Side-chain substitutions in a minibinder for an anti-sigma regulatory factor

The target is an anti-sigma regulatory factor, or possibly one domain of it: MLRRVAEPVSALAAAPPAVAGLALPSFGMAVRSEPSSVKVARRVIRAWIRCHCRLPGDQSDALLIVMSELCTNAVQHGRCTAFDVRGWMPTTGLLCLEVDDKTPSPAPAPGSPESSSESGRGLFLVDILVKELGGTWGFSEDGACAWCALPLPGAVR

The starting minibinder is: MKVIVIIKDKKGGIVPQFEVNATLKNKQEAKDFAYAVAYEEFRGSDDFTSEEYEEDGYTVYAFKLDGITILVKVEQ

Predicted starting complex, target first:
Amino acid sequence: MLRRVAEPVSALAAAPPAVAGLALPSFGMAVRSEPSSVKVARRVIRAWIRCHCRLPGDQSDALLIVMSELCTNAVQHGRCTAFDVRGWMPTTGLLCLEVDDKTPSPAPAPGSPESSSESGRGLFLVDILVKELGGTWGFSEDGACAWCALPLPGAVR
Amino acid sequence: MKVIVIIKDKKGGIVPQFEVNATLKNKQEAKDFAYAVAYEEFRGSDDFTSEEYEEDGYTVYAFKLDGITILVKVEQ
């Protein structure tokens, strides 16, 4: 069972903290919920990772597949005209990314075989790739936000 | 810092546009981000041309290859 930290980032949708003792890199963007937007979002995510994270190319490629699948899932199953993508580093050794389609969704039960069907194949791939990256991932309690967290081998500088 | 990414296809149409709020500490980080966006869009090719100019409170980075134009506008 994936360990989920229930909404540790729910306050992250708010304005940046008034006091920042350590200003580690972060980004947020609203992405129009259509297929052509997924590839642009992927490019922005890659650019941000390249600028702030020292990930080997193979790990970056895997992470971008994860993010592409999560964004495609948001386009296919979300009900809003846009979804949010957010990235931040709680510490220099940890990268967090979120795709928030702002649509509470009664997703298929956790571990449902249907999540491995046509529409669920992407989430199966996400699970494999996140584990290979040494990370964790899950959904918020209401299912609207997909998140992942992974260790970085030397993130800052 | 607010960043606007605009992609123009070969017909000059603007297909996707995104606004990104990113922590960019200085102009060099903004420029590095803009070039990274271009490299990713052009699949790692660095054969694209680039321009930099100021417009309406933005620093604009413009990249072109094969009739595709990418504009990365960084709020000052």

All the structures and outcomes described here are computed predictions, and none has been measured in an experiment.

The starting sequence is the first template, the best design so far on which each substitution is made. E40→Q changes a glutamate in the binder's first helix that rests against target R46. This design is predicted to bind far worse, and it cannot be placed on the target with confidence. Glutamine keeps nearly the same shape, so the likely cause is the loss of negative charge beside an arginine-rich target helix.

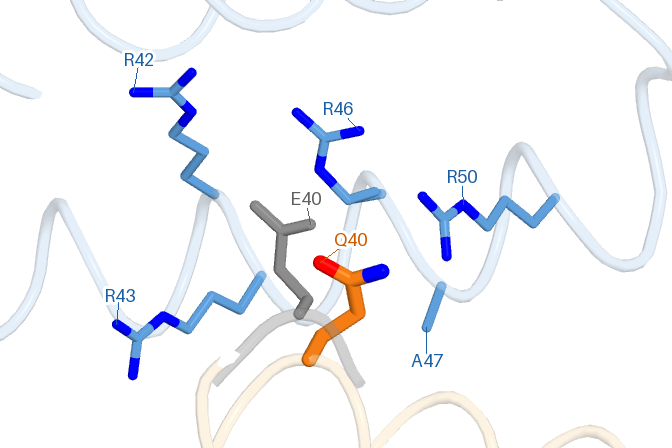
E40→Q near target R43, R46 and R50, with the old side chain in gray, the new one in orange and target residues in blue. Here and below, any dashes link polar atoms that lie close in one sampled model; the discussion ignores those that don't recur across predictions.

One turn earlier in the binder helix, A36→I replaces an alanine that sits against target A47. The result is a large predicted loss, again without a reliable pose. Isoleucine branches right next to the backbone, which may suit neither the helix nor its close approach to the target.

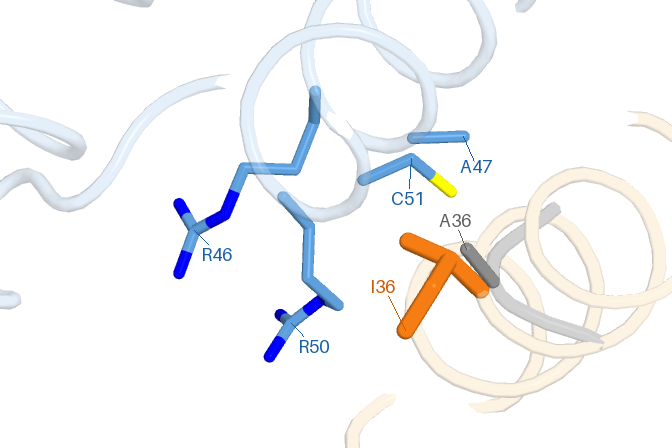
A36→I, with target R46, A47, R50 and C51.

A22→F is in the binder's second strand, where the alanine only grazes target S26 and F27. The substitution is predicted to impair binding. No dependable pose shows where the ring goes, but there may be too little room for it.

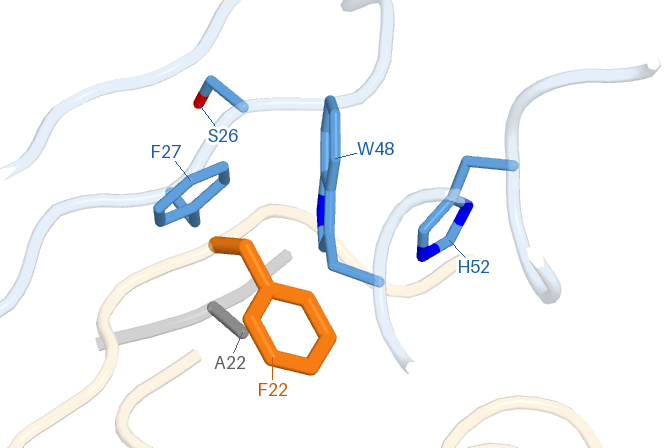
A22→F, with target S26, F27, W48 and H52.

R43→D changes a binder loop arginine that lies close to a target arginine, coincidentally also numbered R43. This design is predicted to bind far better and becomes the template. The aspartate forms a salt bridge with target R43, while binder F18 loses contact with target V31. Turning a repulsion into an attraction probably accounts for the gain.

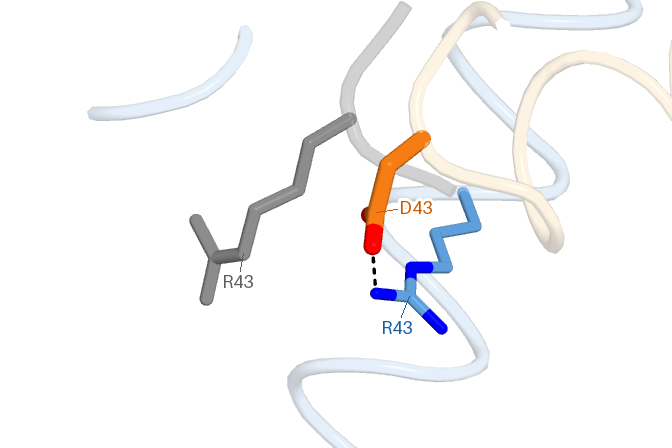
Binder R43→D, with the target's own R43.

Back on the second strand, V20→L lengthens a side chain that nestles among target F27, M29 and V44. It is expected to reduce affinity sharply. The leucine still touches target F27 and M29 but not V44, and binder F18 trades target M29 and V44 for V31. The differently shaped side chain seems to disturb its neighbour's packing as well as its own.

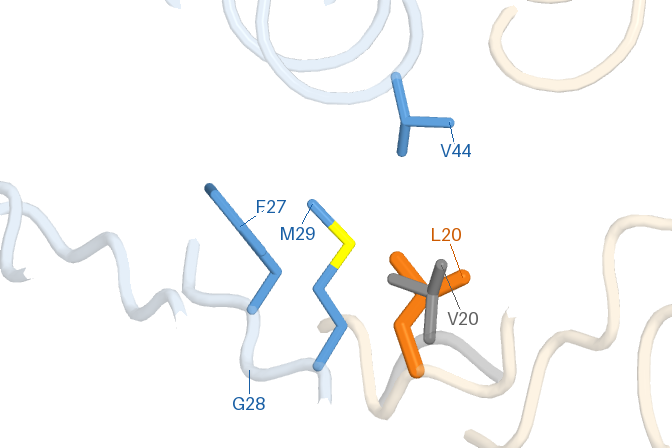
V20→L, with target F27, G28, M29 and V44.

P16→L replaces a proline in the same strand that only just reaches target V40. It is predicted to improve binding, and the template now carries it along with D43. The leucine makes full contact with target V40. Better hydrophobic packing is the likely reason, and removing proline may also favor a regular strand.

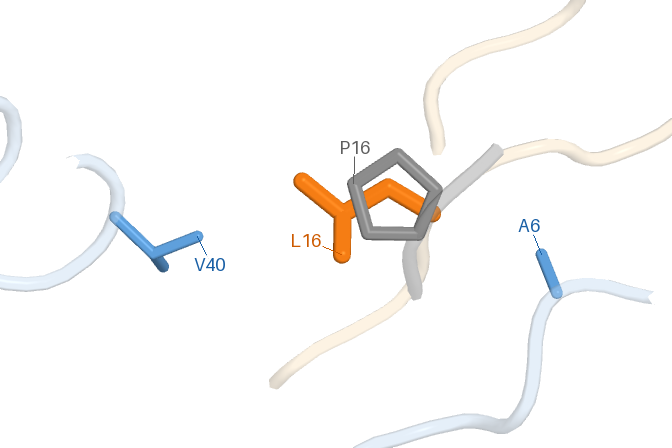
P16→L, with target A6 and V40.

G13→E adds a charge in a binder loop, where the glycine has no lasting contact with the target. The substitution is predicted to be neutral and is not kept. The glutamate finds no steady partner either, which suggests that extra negative charge helps only where it meets a positive one.

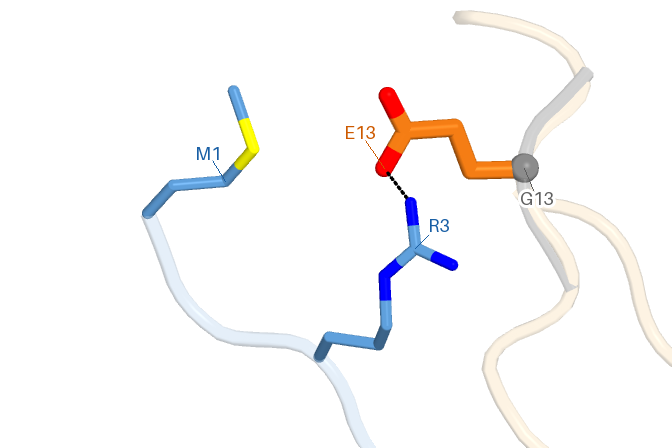
G13→E, with target M1 and R3.

F18→I removes an aromatic ring from the second strand, where it lies against target M29, V40 and V44. This design is predicted to bind worse. Isoleucine holds on to target M29 and V40 but loses V44, and a new contact between binder I7 and target V40 apparently does not compensate. The ring's reach is probably needed to span this patch.

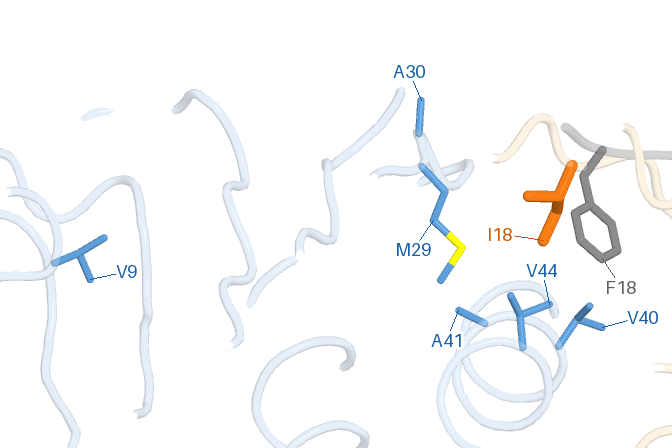
F18→I, with target M29, V40 and V44 among the surrounding residues.

A22→N puts a polar amide in place of the strand methyl group that brushes target S26 and F27. It is predicted to be strongly deleterious. The pose is too uncertain for contacts to explain this, though an amide confined beside a phenyl ring could lose its water without gaining hydrogen bonds.

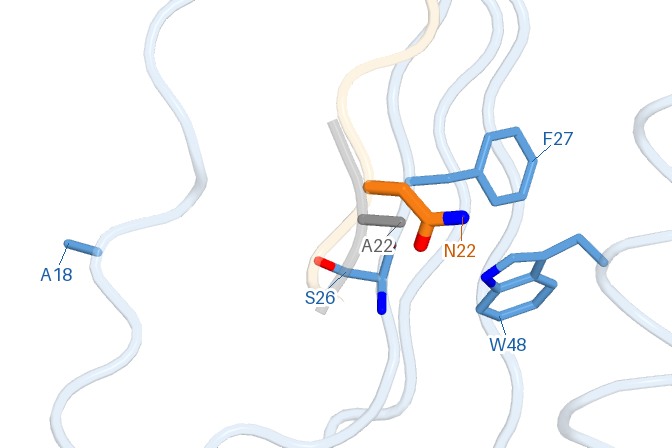
A22→N, with target A18, S26, F27 and W48.

Next door, N21→D alters a residue whose backbone hydrogen bonds to the backbone of target G28. Predicted binding is about the same, so the template keeps asparagine. Aspartate makes the same bond, as one would expect when strands pair through their main chains.

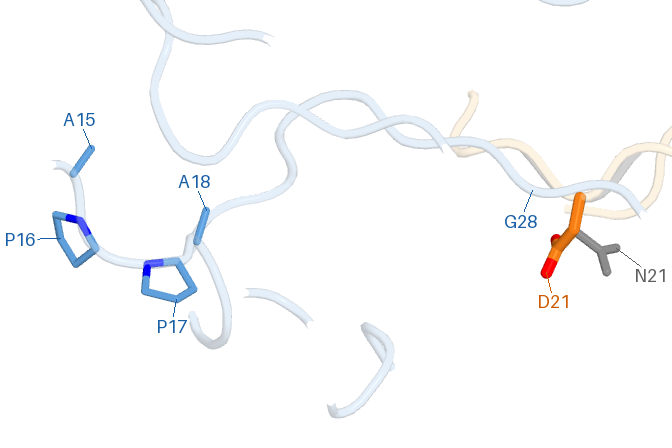
N21→D, with target G28 and the stretch from A15 to A18.

A22→L places a larger aliphatic group at the alanine's light contact with target S26 and F27. The outcome is a predicted loss. Leucine does pack against target F27, but target R43 loses both its contact with binder E40 and its salt bridge to binder D43. Making room for the leucine may shift the binder enough to loosen the charged part of the interface.

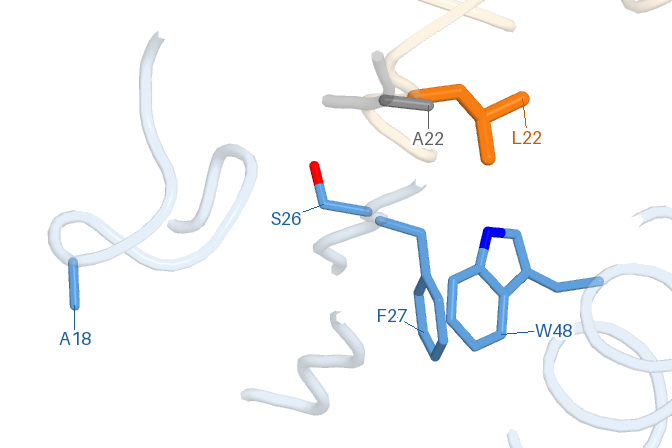
A22→L, with target A18, S26, F27 and W48.

A36→Y swaps the helix alanine facing target A47 for a large aromatic residue. Affinity is expected to stay much as it is, and the alanine is retained. The tyrosine lies across target A47, R50 and C51, but the broader contact brings no clear benefit. Since bulk is tolerated here, the earlier trouble with isoleucine more plausibly comes from its branching.

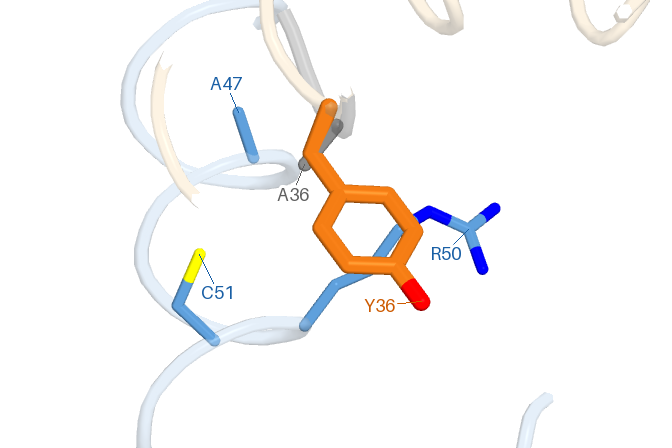
A36→Y, with target A47, R50 and C51.

E40→K reverses the charge of the helix glutamate, which in the current template contacts target R43, R46 and A47 and forms salt bridges with target R46 and R50. It is predicted to impair binding severely. The binder adopts a different pose, with the lysine hydrogen bonding to target S68 and T72 and touching E69 and L125. Repulsion from the arginines probably disfavors the original site. Together with the glutamine result, this argues for a negative charge at binder position 40.

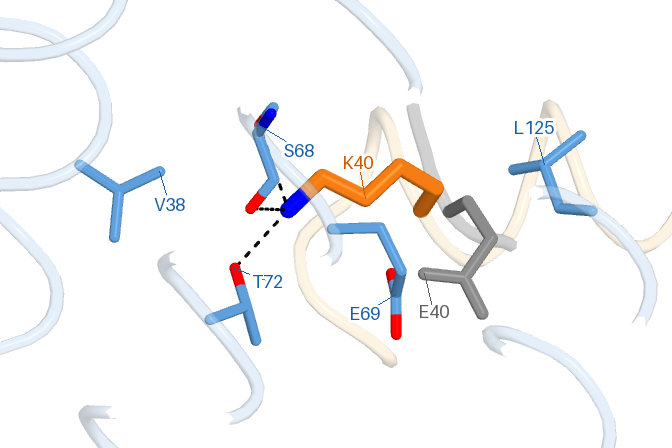
E40→K, with target V38, S68, E69, T72 and L125.

I14→M changes a binder loop residue that makes no persistent contact with the target. No real change in binding is predicted, and the template stays as it is. Methionine also remains out of contact, which is probably why it matters so little. A hydrogen bond involving the backbone appears between binder E40 and target R43, without evident benefit.

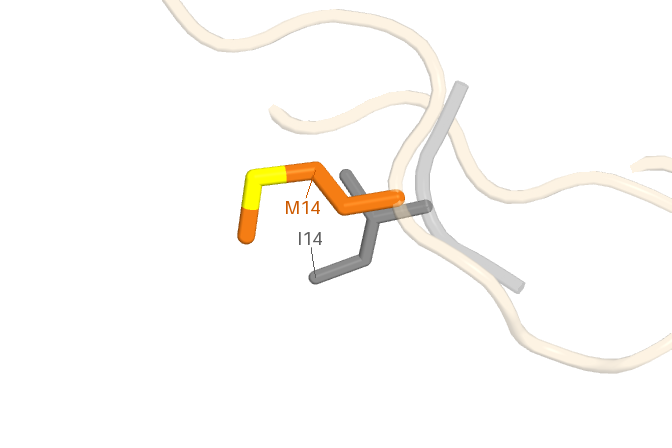
I14→M, with no target residue near enough to be drawn.

In the first helix, V37→L extends a side chain that only skims target A47. This is a predicted gain, and L37 joins L16 and D43 in the template. The leucine settles against target V44 and A47. Its extra reach likely fills space between the two helices, and leucine also favors a helical backbone more than valine does.

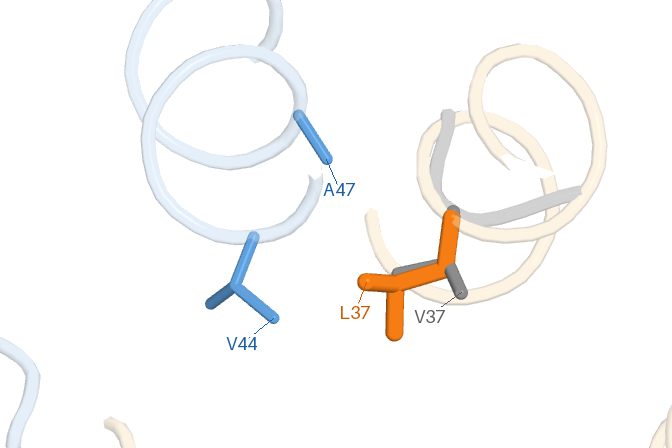
V37→L, with target V44 and A47.

N21→S shortens the strand residue that pairs with the backbone of target G28. The design is predicted to bind about as well as the template and is not carried forward. The main-chain hydrogen bond persists with serine, as it does with aspartate, so the side chain seems to contribute little.

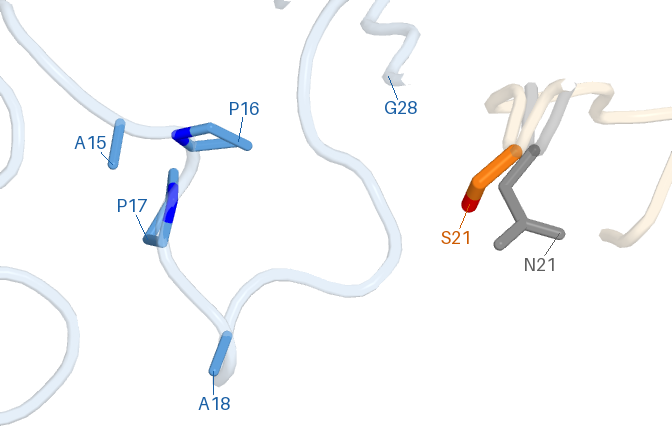
N21→S, with target A15, P16, P17, A18 and G28.

A22→V modestly enlarges the strand alanine that lightly touches target S26 and F27. The predicted effect is neutral, and alanine stays. Valine packs against target F27 without the losses elsewhere seen with leucine. It appears small enough to fit, though the added contact offers no net advantage.

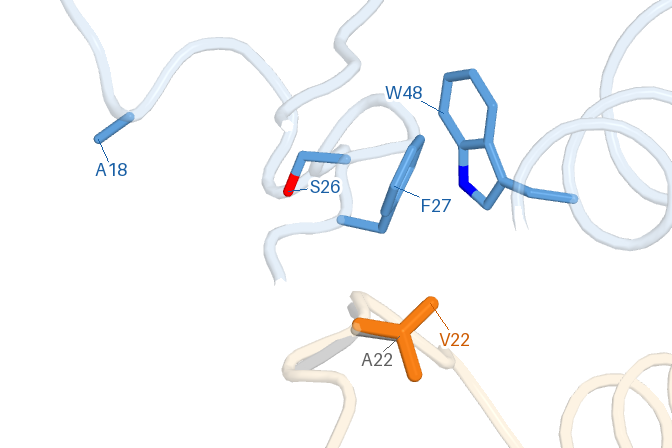
A22→V, with target A18, S26, F27 and W48.

A22→R brings a long, positively charged side chain to the same glancing contact with target S26 and F27. It is expected to reduce affinity greatly. The binder is modelled in another pose, where the arginine makes backbone-mediated hydrogen bonds with target E132. Both its size and its charge are probably hard to accommodate beside target F27.

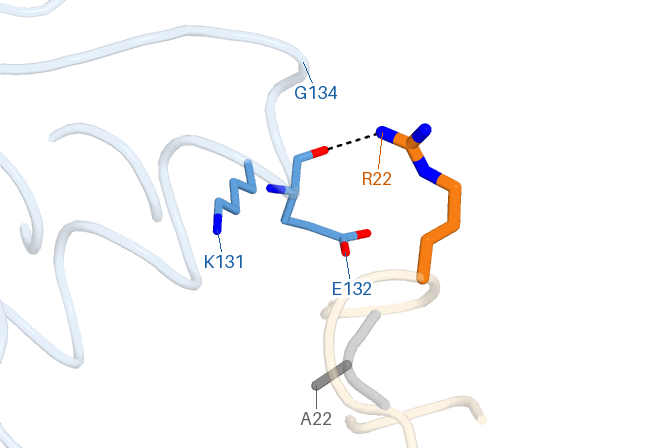
A22→R, with target K131, E132 and G134.

The best design in the series carries P16→L + V37→L + R43→D. It has a confidently modelled interface and is predicted to bind far better than the starting design.

Its sequence is: MKVIVIIKDKKGGIVLQFEVNATLKNKQEAKDFAYALAYEEFDGSDDFTSEEYEEDGYTVYAFKLDGITILVKVEQ

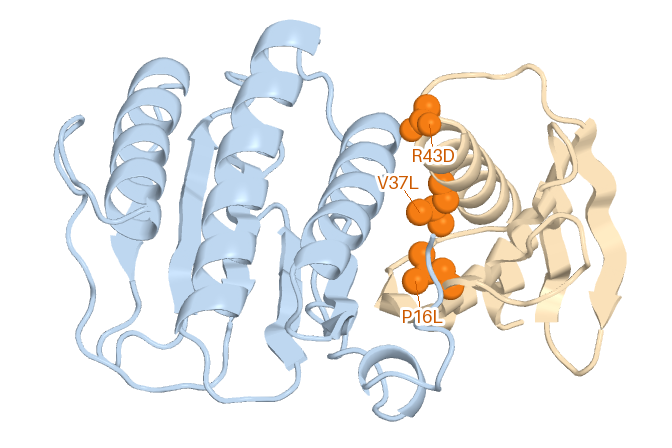
The whole final complex, with the target in pale blue, the binder in pale orange and the side chains that differ from the start as orange spheres.

The predictions favor a binder that pairs a strand with the target's strand and sets a helix against the target's helix. The pairing runs through the backbones of binder N21 and T23 to target G28 and S26, and position 21 accepts asparagine, aspartate or serine. Binder L16, F18 and V20 cover the hydrophobic patch formed by target F27, M29, V40 and V44. Shape matters here, with leucine preferred over proline at 16, phenylalanine over isoleucine at 18, and valine over leucine at 20. From the helix, binder F33 meets target A47, W48 and C51, Y39 leans on target R50, and leucine at 37 reaches target V44 and A47. Binder positions 23, 33 and 39 are not varied, so their preferences are untested.

The predictions also favor acidic residues opposite the target's arginines: binder E40 for target R46 and R50, and binder D43, alongside the unvaried E41, for target R43. Binder position 22 is best kept small and nonpolar, as alanine or valine, and position 36 takes alanine or tyrosine. The choices to avoid are a neutral or positive residue at 40, a positive one at 43, a bulky or polar one at 22, and isoleucine at 36. The substitutions at loop positions 13 and 14, which lack steady target contacts, leave predicted binding essentially unchanged.